Target, a UspA domain-containing protein from a Clostridiales bacterium: MNKILIPIDQSEHSMKSFEYADQLYEKYQSEITVLNVQKKVYDGDKPADEILKRAEEYFNRREIPVVLRAEKTNDIAEKILEISEKDGFDLIIMTSHGMNAGKRLRLGSVTNKVVYHVKTPILVVK

Starting binder, a nanobody: QVQLVESGGGLVQAEGSLRLSCLVSGDISGPYLLGWYRQAPGKQREFVARISKKGRTKYADSVRGRFTISKDNSKKTLYLQMGSLQPEDTAVYYCRLIYGLEYWGQGTQVTVSS

Computed backbone of the complex, before any changes:
Amino acid sequence: MNKILIPIDQSEHSMKSFEYADQLYEKYQSEITVLNVQKKVYDGDKPADEILKRAEEYFNRREIPVVLRAEKTNDIAEKILEISEKDGFDLIIMTSHGMNAGKRLRLGSVTNKVVYHVKTPILVVK
Amino acid sequence: QVQLVESGGGLVQAEGSLRLSCLVSGDISGPYLLGWYRQAPGKQREFVARISKKGRTKYADSVRGRFTISKDNSKKTLYLQMGSLQPEDTAVYYCRLIYGLEYWGQGTQVTVSS
Repeated sequence: MNKILIPIDQSEHSMKSFEYADQLYEKYQSEITVLNVQKKVYDGDKPADEILKRAEEYFNRREIPVVLRAEKTNDIAEKILEISEKDGFDLIIMTSHGMNAGKRLRLGSVTNKVVYHVKTPILVVK
Repeated sequence: QVQLVESGGGLVQAEGSLRLSCLVSGDISGPYLLGWYRQAPGKQREFVARISKKGRTKYADSVRGRFTISKDNSKKTLYLQMGSLQPEDTAVYYCRLIYGLEYWGQGTQVTVSS
């Protein structure tokens, strides 16, 4: 387990993904990248650096080095897939739902699309 | 502000040894990973070894037992001691730092003759 990709959004569900990455880092010293991908044409989201700050705070408190990365695109799931393949990630960790998800066990639209098309191993955290 | 400068590459015979150095300039106060990647002609860049701020190490299977990564905090220098070198180890070796961003050195050539 060499490189781990953690796509996140504004939701509070991302903490579960960080906890799993923490455990993997303790065992394997994996390189961890936290990625925020936003649509180019909409500005309702918080700035990427604000969203990524939660990851920075989590991993710094745990003394775990991290890459914080932001991207803008027209298709969020496609960008995640592209990065995972081109940058040689061994694992993607995503939550089962995003900001609009309820308490039900269903996949958010981005996670669902990634799971359907991904060639990289993926861990979906509920 | 952060820069990585590799040195120590060269030509060496098979079964020989070589030590690479990487000088890390700039102030690093938080958690980091330092490491080595390599790229042979016509191949993708591949992981070789890395070391954390606390000194925990990881190696690629292809170099385990032959290469040793270490660092000297007072000299701000990362090392790769390479032993039992084979022609397949011929590559450009890159120093890498993860510290909020990814940082790469310019690379140093290692050539292992048969």

The site comprises the target's N-terminus, the stretch from Tyr25 to Glu31, and a helix end, loop and strand running from Phe59 to Leu68. All structures and binding effects here come from computation rather than measurement. Numbering is sequential along each chain, not by an antibody scheme. Every substitution is in the binder and is made on the running best, initially the starting nanobody.

## Design 1

Problem: Do p.Leu33Lys and p.Arg50Leu improve recognition of the target?

Solution: No, predicted recognition is far worse. Leu33 in CDR1 originally rests against target Tyr25, Glu31 and Pro65. Arg50 in CDR2 forms a salt bridge with target Glu31 and hydrogen bonds with Asn2 and Gln29. The variant cannot be placed reliably. Leucine cannot supply arginine's polar bonds, and lysine may be costly to bury, but their effects are not separated.

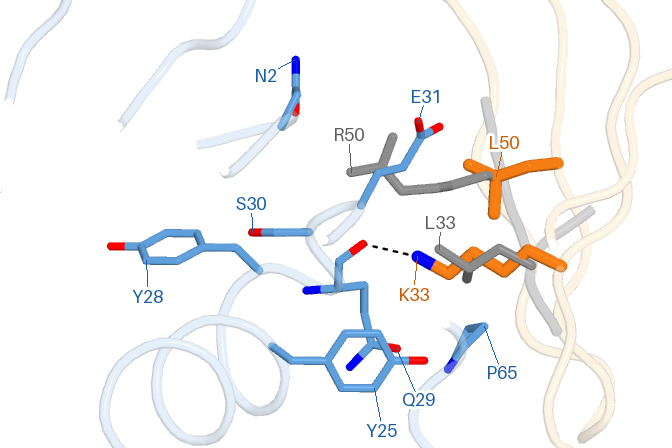
The substitutions p.Leu33Lys and p.Arg50Leu, old side chains gray and new orange, with target residues including Asn2, Glu31 and Pro65 in blue. Throughout, dashed lines are the polar contacts of just the one model drawn; the text counts only contacts that most of the models share.

## Design 2

Problem: Are p.Leu33Ala, p.Arg96Lys and p.Ile98Trp together a help, a hindrance or neither?

Solution: A predicted help, and all three enter the running best. Ala33 only grazes target Pro65, giving up leucine's broader contact. In CDR3, Lys96 keeps the salt bridge to target Glu31 without arginine's closeness to target Lys3, possibly easing repulsion. Trp98 gains a hydrogen bond to target Glu31 but loses packing along Pro65 to Val67. The combination succeeds even though binder Glu102 now approaches the like-charged target Glu31.

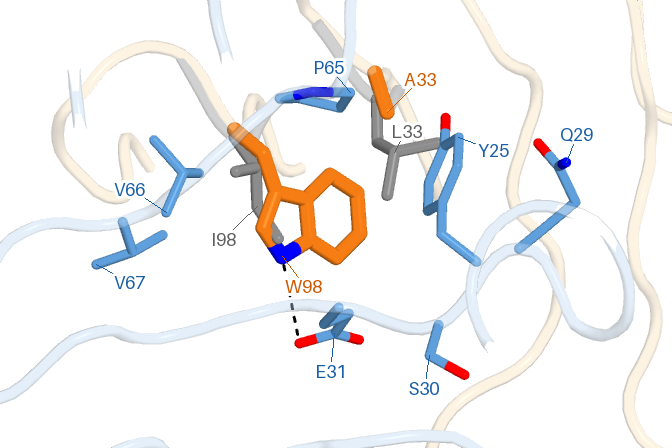
The substitutions p.Ile98Trp and p.Leu33Ala beside target Tyr25, Glu31 and Pro65 to Val67.

## Design 3

Problem: What is the binding outcome of p.Ala33Val, p.Gly100Leu and p.Leu101Phe?

Solution: A predicted reduction. Val33 sits more firmly against target Pro65, and Leu100 keeps glycine's backbone hydrogen bonds to target Val66 and Leu68 while adding contact with Glu56 and Leu68. Position 101 stays peripheral. However, binder Phe47 and Arg50 lose contacts with target Asn2, so added bulk may unsettle the other end of the interface.

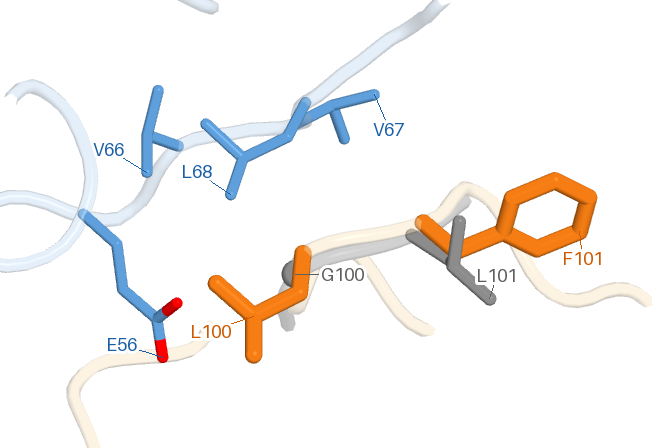
The substitutions p.Gly100Leu and p.Leu101Phe beside target Glu56 and Val66 to Leu68.

## Design 4

Problem: With p.Tyr32Phe, p.Lys58Arg and p.Leu101Met, is binding tighter or looser than in the running best?

Solution: Looser, by prediction. Lys58 in CDR2 hydrogen-bonds to the backbone of target Met1 and Tyr28, whereas arginine engages only Tyr28. Positions 32 and 101 make scant contact before or after. This makes position 58 a plausible cause, though it is not isolated.

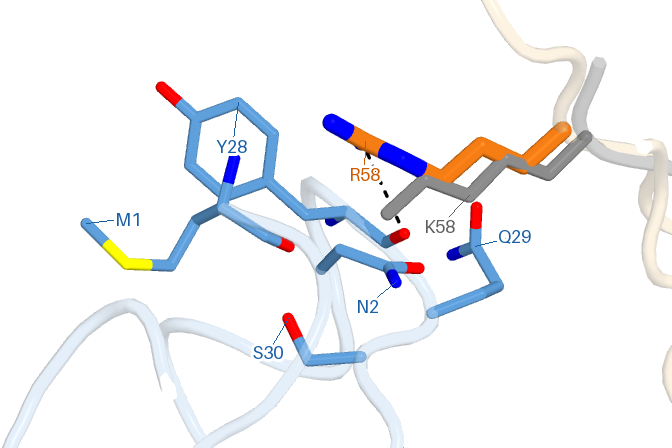
The substitution p.Lys58Arg beside target Met1, Asn2 and Tyr28.

## Design 5

Problem: Do p.Ser52Thr and p.Lys58Trp weaken or strengthen the binder's grip?

Solution: They greatly weaken the predicted grip. Thr52 in CDR2 leans on target Gln29, which serine only brushes. Trp58 lies against target Tyr28 but loses lysine's hydrogen bonds. A rigid ring may be a poor replacement for a flexible amine among backbone carbonyls.

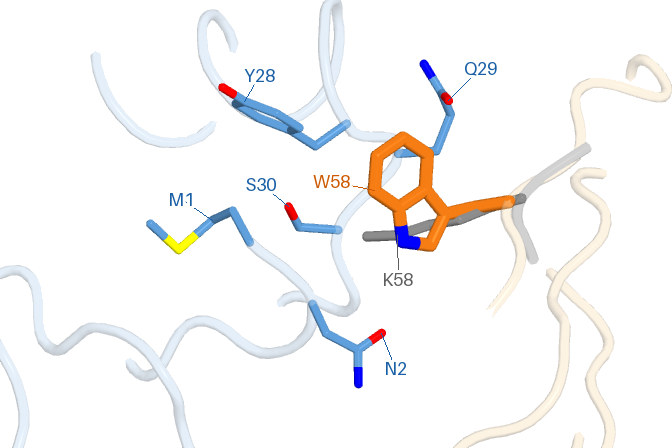
The substitution p.Lys58Trp beside target Met1, Tyr28 and Gln29.

## Design 6

Problem: State how p.Lys58Tyr alters the interaction with the target.

Solution: The computed interaction is greatly diminished. Tyrosine replaces the hydrogen bonds to target Met1 and Tyr28 with glancing contacts, and binder Gly100 loses its backbone bond to target Val66. As a lone substitution, this shows that lysine suits position 58 much better than tyrosine in this background.

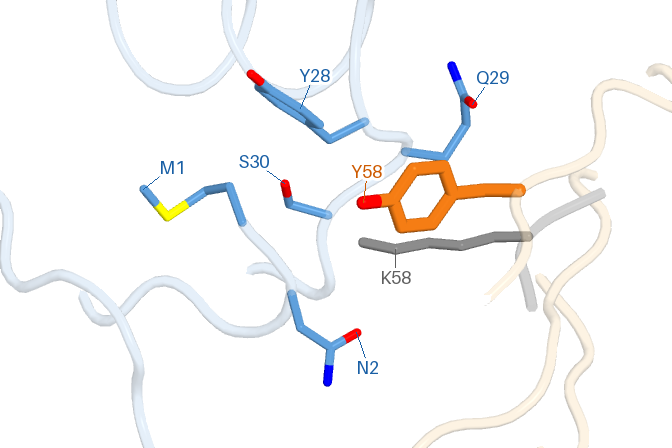
The substitution p.Lys58Tyr beside target Met1, Tyr28 and Gln29.

## Design 7

Problem: Does p.Tyr99Asn confer improved recognition of the target?

Solution: Yes, predicted recognition improves, and Asn99 joins the running best. Both side chains at this CDR3 position merely skim target Val66. Elsewhere, binder Ala33 settles against target Pro65, and binder Arg50 gains a bond to the backbone of target Tyr28 but loses its salt bridge. Binder Lys58 exchanges its bond to target Met1 for contact with Gln29. These mixed shifts do not clearly explain the gain.

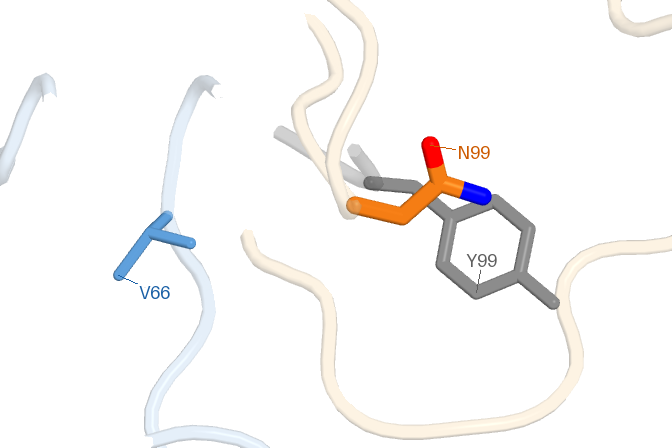
The substitution p.Tyr99Asn beside target Val66.

## Design 8

Problem: What is your verdict on p.Pro31Val, p.Gly100Val and p.Leu101Gly: help, hindrance or neither?

Solution: A large predicted hindrance, with no dependable model of the complex. In the running best, Pro31 in CDR1 nestles against target Asn60 and Glu63 to Pro65, Gly100 bonds to the target backbone, and Leu101 grazes target Val66. Removing proline's ring and moving a glycine could reshape both binder loops.

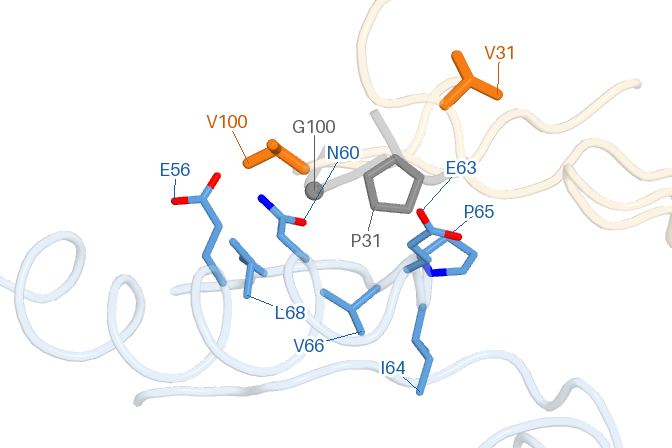
The substitutions p.Pro31Val and p.Gly100Val, overlaid on the earlier pose, beside target Asn60, Glu63 to Val66 and Leu68.

## Design 9

Problem: What happens to binding with p.Pro31Thr, p.Ala33Pro and p.Gly100Ser?

Solution: A large reduction is predicted. Beforehand, binder Pro31 and Ala33 both meet target Pro65, while binder Gly100 bonds to target Val66 and Leu68. The variant's placement is too uncertain to give contacts. Losing proline at 31 may spoil the fit, and adding it at 33 removes a backbone hydrogen-bond donor.

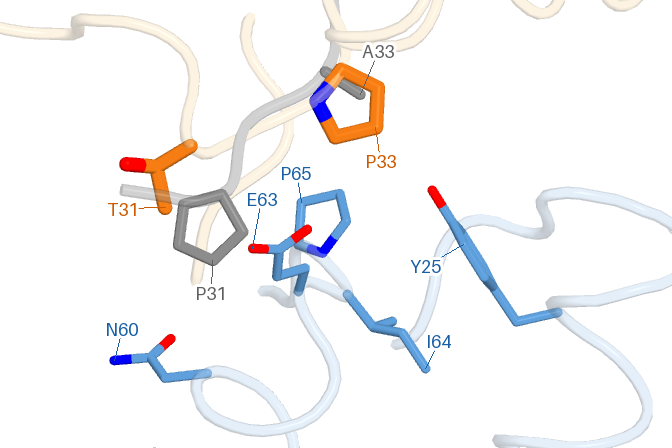
The substitutions p.Pro31Thr and p.Ala33Pro, overlaid on the earlier pose, beside target Tyr25, Asn60 and Glu63 to Pro65.

## Design 10

Problem: Does the variant with p.Trp98Phe, p.Leu101Phe and p.Glu102Asp bind more tightly or more loosely?

Solution: Far more loosely, as modelled. In the running best, Trp98 now spans target Glu31 and Pro65 to Val67, but phenylalanine misses the valines. The shorter Asp102 also loses target Val67 while staying near the negative Glu31, and position 101 remains marginal. Poorer coverage of this nonpolar patch is a likely contributor.

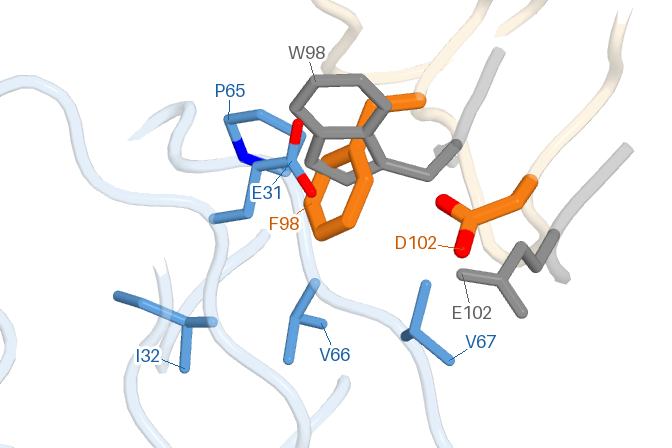
The substitutions p.Trp98Phe and p.Glu102Asp beside target Glu31 and Pro65 to Val67.

## Design 11

Problem: Does p.Lys58Glu weaken or strengthen the grip on the target?

Solution: It sharply weakens the computed grip. Lys58 at this stage donates a hydrogen bond to the backbone of target Lys27, which a carboxylate cannot do. Glu58 still contacts target Tyr28 and bonds to Gln29 through its own backbone, but its charge probably suits the nearby carbonyls poorly. Binder framework residues Tyr37 and Phe47 also lose their respective contacts with target Glu31 and Asn2.

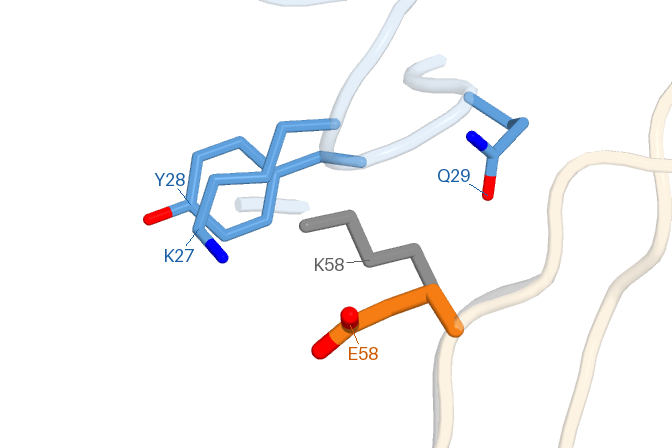
The substitution p.Lys58Glu, with the old binder overlaid on the new pose, beside target Lys27 to Gln29.

## Design 12

Problem: State how p.Pro31Asp and p.Tyr32Ala alter the interaction.

Solution: The predicted interaction is greatly diminished, and no trustworthy bound arrangement emerges. Aspartate would replace proline's snug fit with a negative charge near target Glu63. Tyr32 hardly reaches target Pro65 but may support CDR1, so either substitution could contribute.

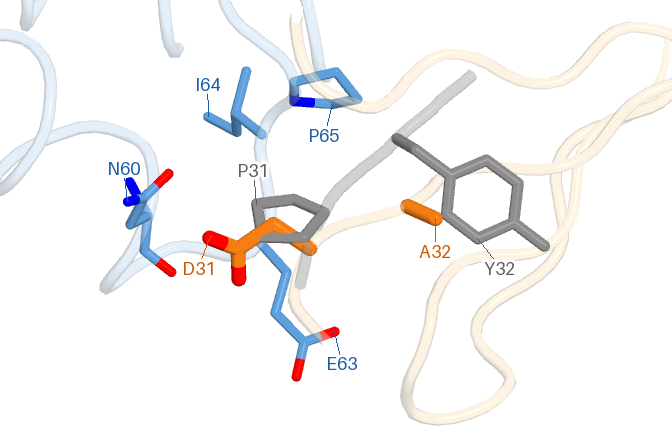
The substitutions p.Pro31Asp and p.Tyr32Ala beside target Asn60 and Glu63 to Pro65.

## Design 13

Problem: Do p.Arg56Leu and p.Trp98Ile improve recognition of the target?

Solution: Yes, modelled recognition improves, and both pass into the running best. Leu56 in CDR2 keeps contact with target Gln29 but drops a hydrogen bond to the Glu26 backbone. Ile98, the starting residue, covers the same target residues as tryptophan with less bulk. Binder Arg50 regains its salt bridge to target Glu31, and binder Lys58 its bonds to target Met1 and Tyr28. That recovery may explain the gain, which belongs to the pair.

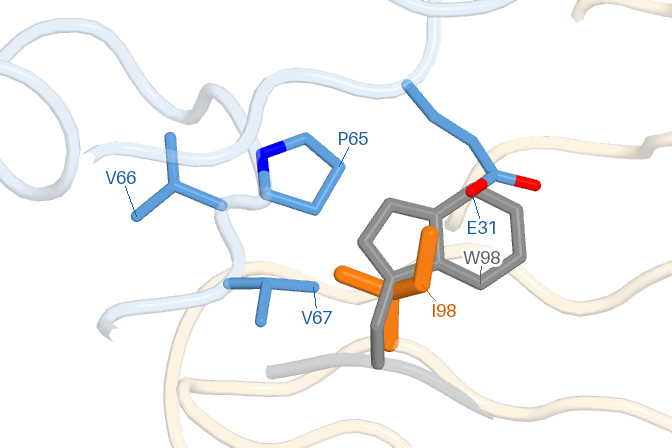
The substitution p.Trp98Ile beside target Glu31 and Pro65 to Val67.

## Design 14

Problem: Are p.Leu56Arg and p.Lys58Tyr a help, a hindrance or neither?

Solution: Neither, really: predicted binding is about the same, and the running best stands. Arg56 adds a salt bridge to target Glu26 and a bond to its backbone. Tyr58 keeps only the bond to target Met1. Since tyrosine is very costly in Design 6, either arginine compensates or the changed background accommodates it.

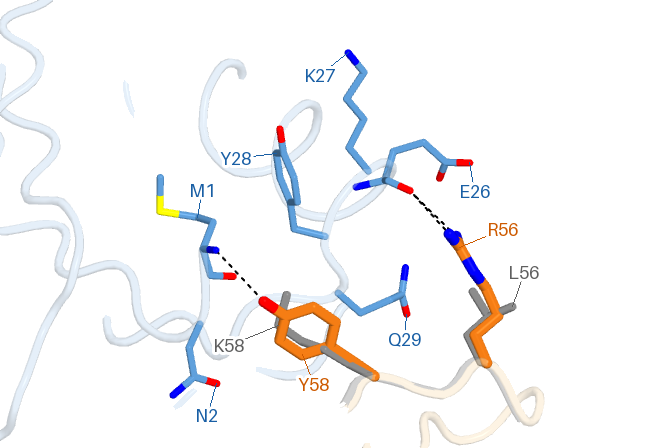
The substitutions p.Lys58Tyr and p.Leu56Arg beside target Met1, Asn2 and Glu26 to Gln29.

## Design 15

Problem: What is the binding outcome of p.Tyr32Arg, p.Leu56Val and p.Ile98Met?

Solution: A steep predicted reduction. Val56 still meets target Gln29, and Arg32, like tyrosine, only brushes target Pro65. Met98 loses isoleucine's contact with that proline. Flexible methionine may fit less well, but this small change does not fully explain the drop.

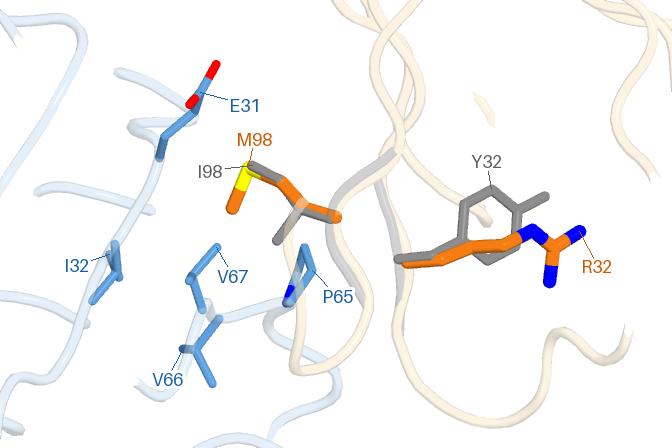
The substitutions p.Ile98Met and p.Tyr32Arg beside target Glu31 and Pro65 to Val67.

## Design 16

Problem: Does the p.Tyr32Asp variant bind more tightly or more loosely than the running best?

Solution: More loosely, according to the prediction. Both residues make only faint contact with target Pro65, so the interface offers no explanation. Tyrosine may instead help hold CDR1 in shape.

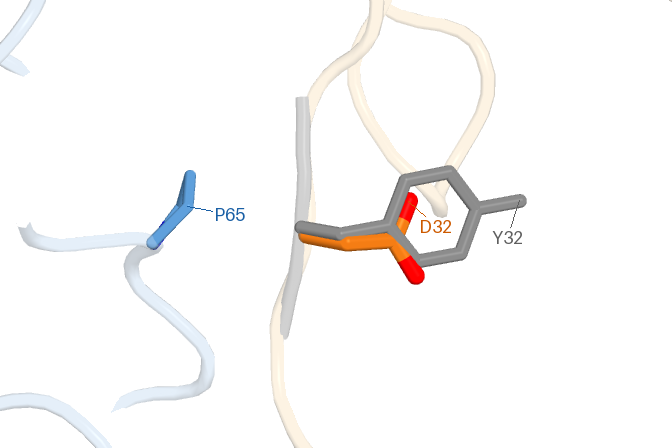
The substitution p.Tyr32Asp beside target Pro65.

## Design 17

Problem: Do p.Pro31Leu and p.Leu101Met weaken or strengthen the grip?

Solution: They greatly weaken the modelled grip. Leu31 retains target Glu63 to Pro65 but loses Asn60, and Met101 gives up leucine's light target contacts. A new salt bridge from binder Lys54 to target Glu63 does not rescue the design. Proline's compact, rigid shape may matter more than hydrophobicity alone.

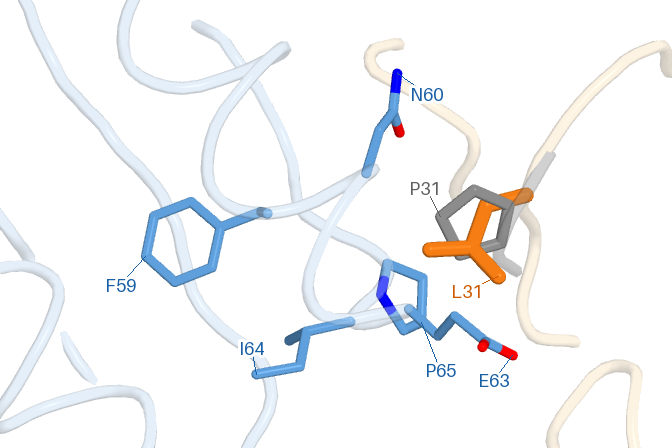
The substitution p.Pro31Leu beside target Phe59, Asn60 and Glu63 to Pro65.

## Design 18

Problem: State how p.Gly100Thr alters the interaction.

Solution: It leaves predicted binding essentially unaltered and is not kept. Thr100 retains the backbone bond to target Leu68 and rests against that residue, but loses the bond to Val66. Binder Asn99 gains a backbone bond to target Val67, while binder Ala33 and Ile98 lose some packing. Gains and losses appear to cancel.

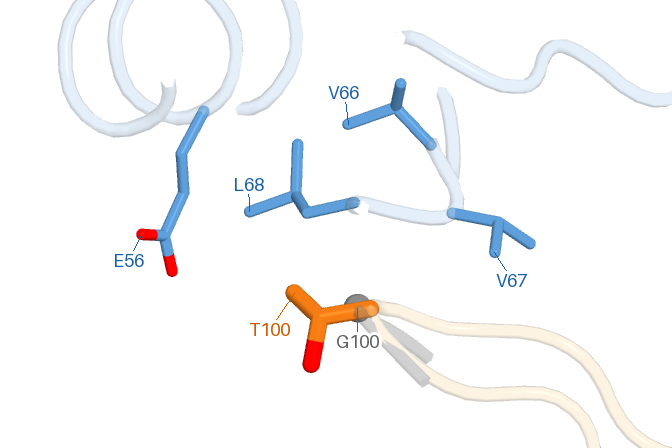
The substitution p.Gly100Thr beside target Glu56 and Val66 to Leu68.

## The overall best

Design 13 is the best, with predicted binding far better than at the start. Its net substitutions are p.Leu33Ala, p.Arg56Leu, p.Arg96Lys and p.Tyr99Asn.

Final sequence: QVQLVESGGGLVQAEGSLRLSCLVSGDISGPYALGWYRQAPGKQREFVARISKKGLTKYADSVRGRFTISKDNSKKTLYLQMGSLQPEDTAVYYCKLINGLEYWGQGTQVTVSS

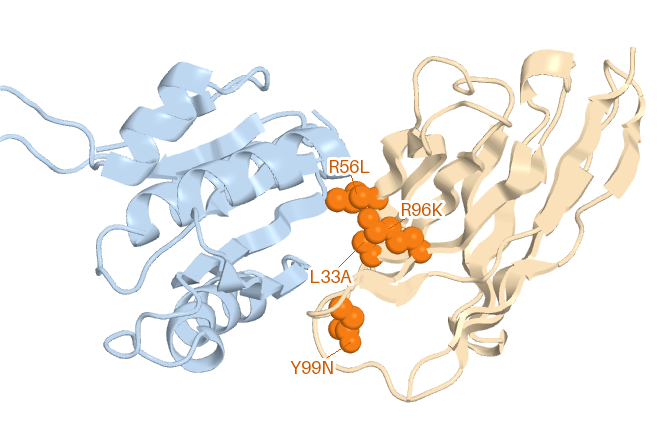
The final complex, with the target pale blue, the binder pale orange and side chains that differ from the start as orange spheres.

## What this target wants

The predictions favor polar partners for target Glu31: a hydrogen bond from binder Tyr37 and positive charges from Arg50 and Lys96. Nearby, binder Phe47 covers target Asn2, binder Leu56 meets target Gln29, and binder Lys58 reaches the target's backbone carbonyls. Glutamate at 58 is strongly disfavored, and designs with arginine or an aromatic there at best break even.

Along target Asn60 to Leu68, the predictions favor a binder with rigid Pro31, small Ala33, branched Ile98 and a backbone at 100 that can pair with the target's, as glycine or threonine allows. They also prefer asparagine to tyrosine at 99, and tyrosine at 32, although neither position makes much contact. Replacing Pro31 looks especially risky: every design that does so fares far worse, though always alongside other substitutions. Extra bulk also calls for caution, since added local packing can come with lost contacts elsewhere.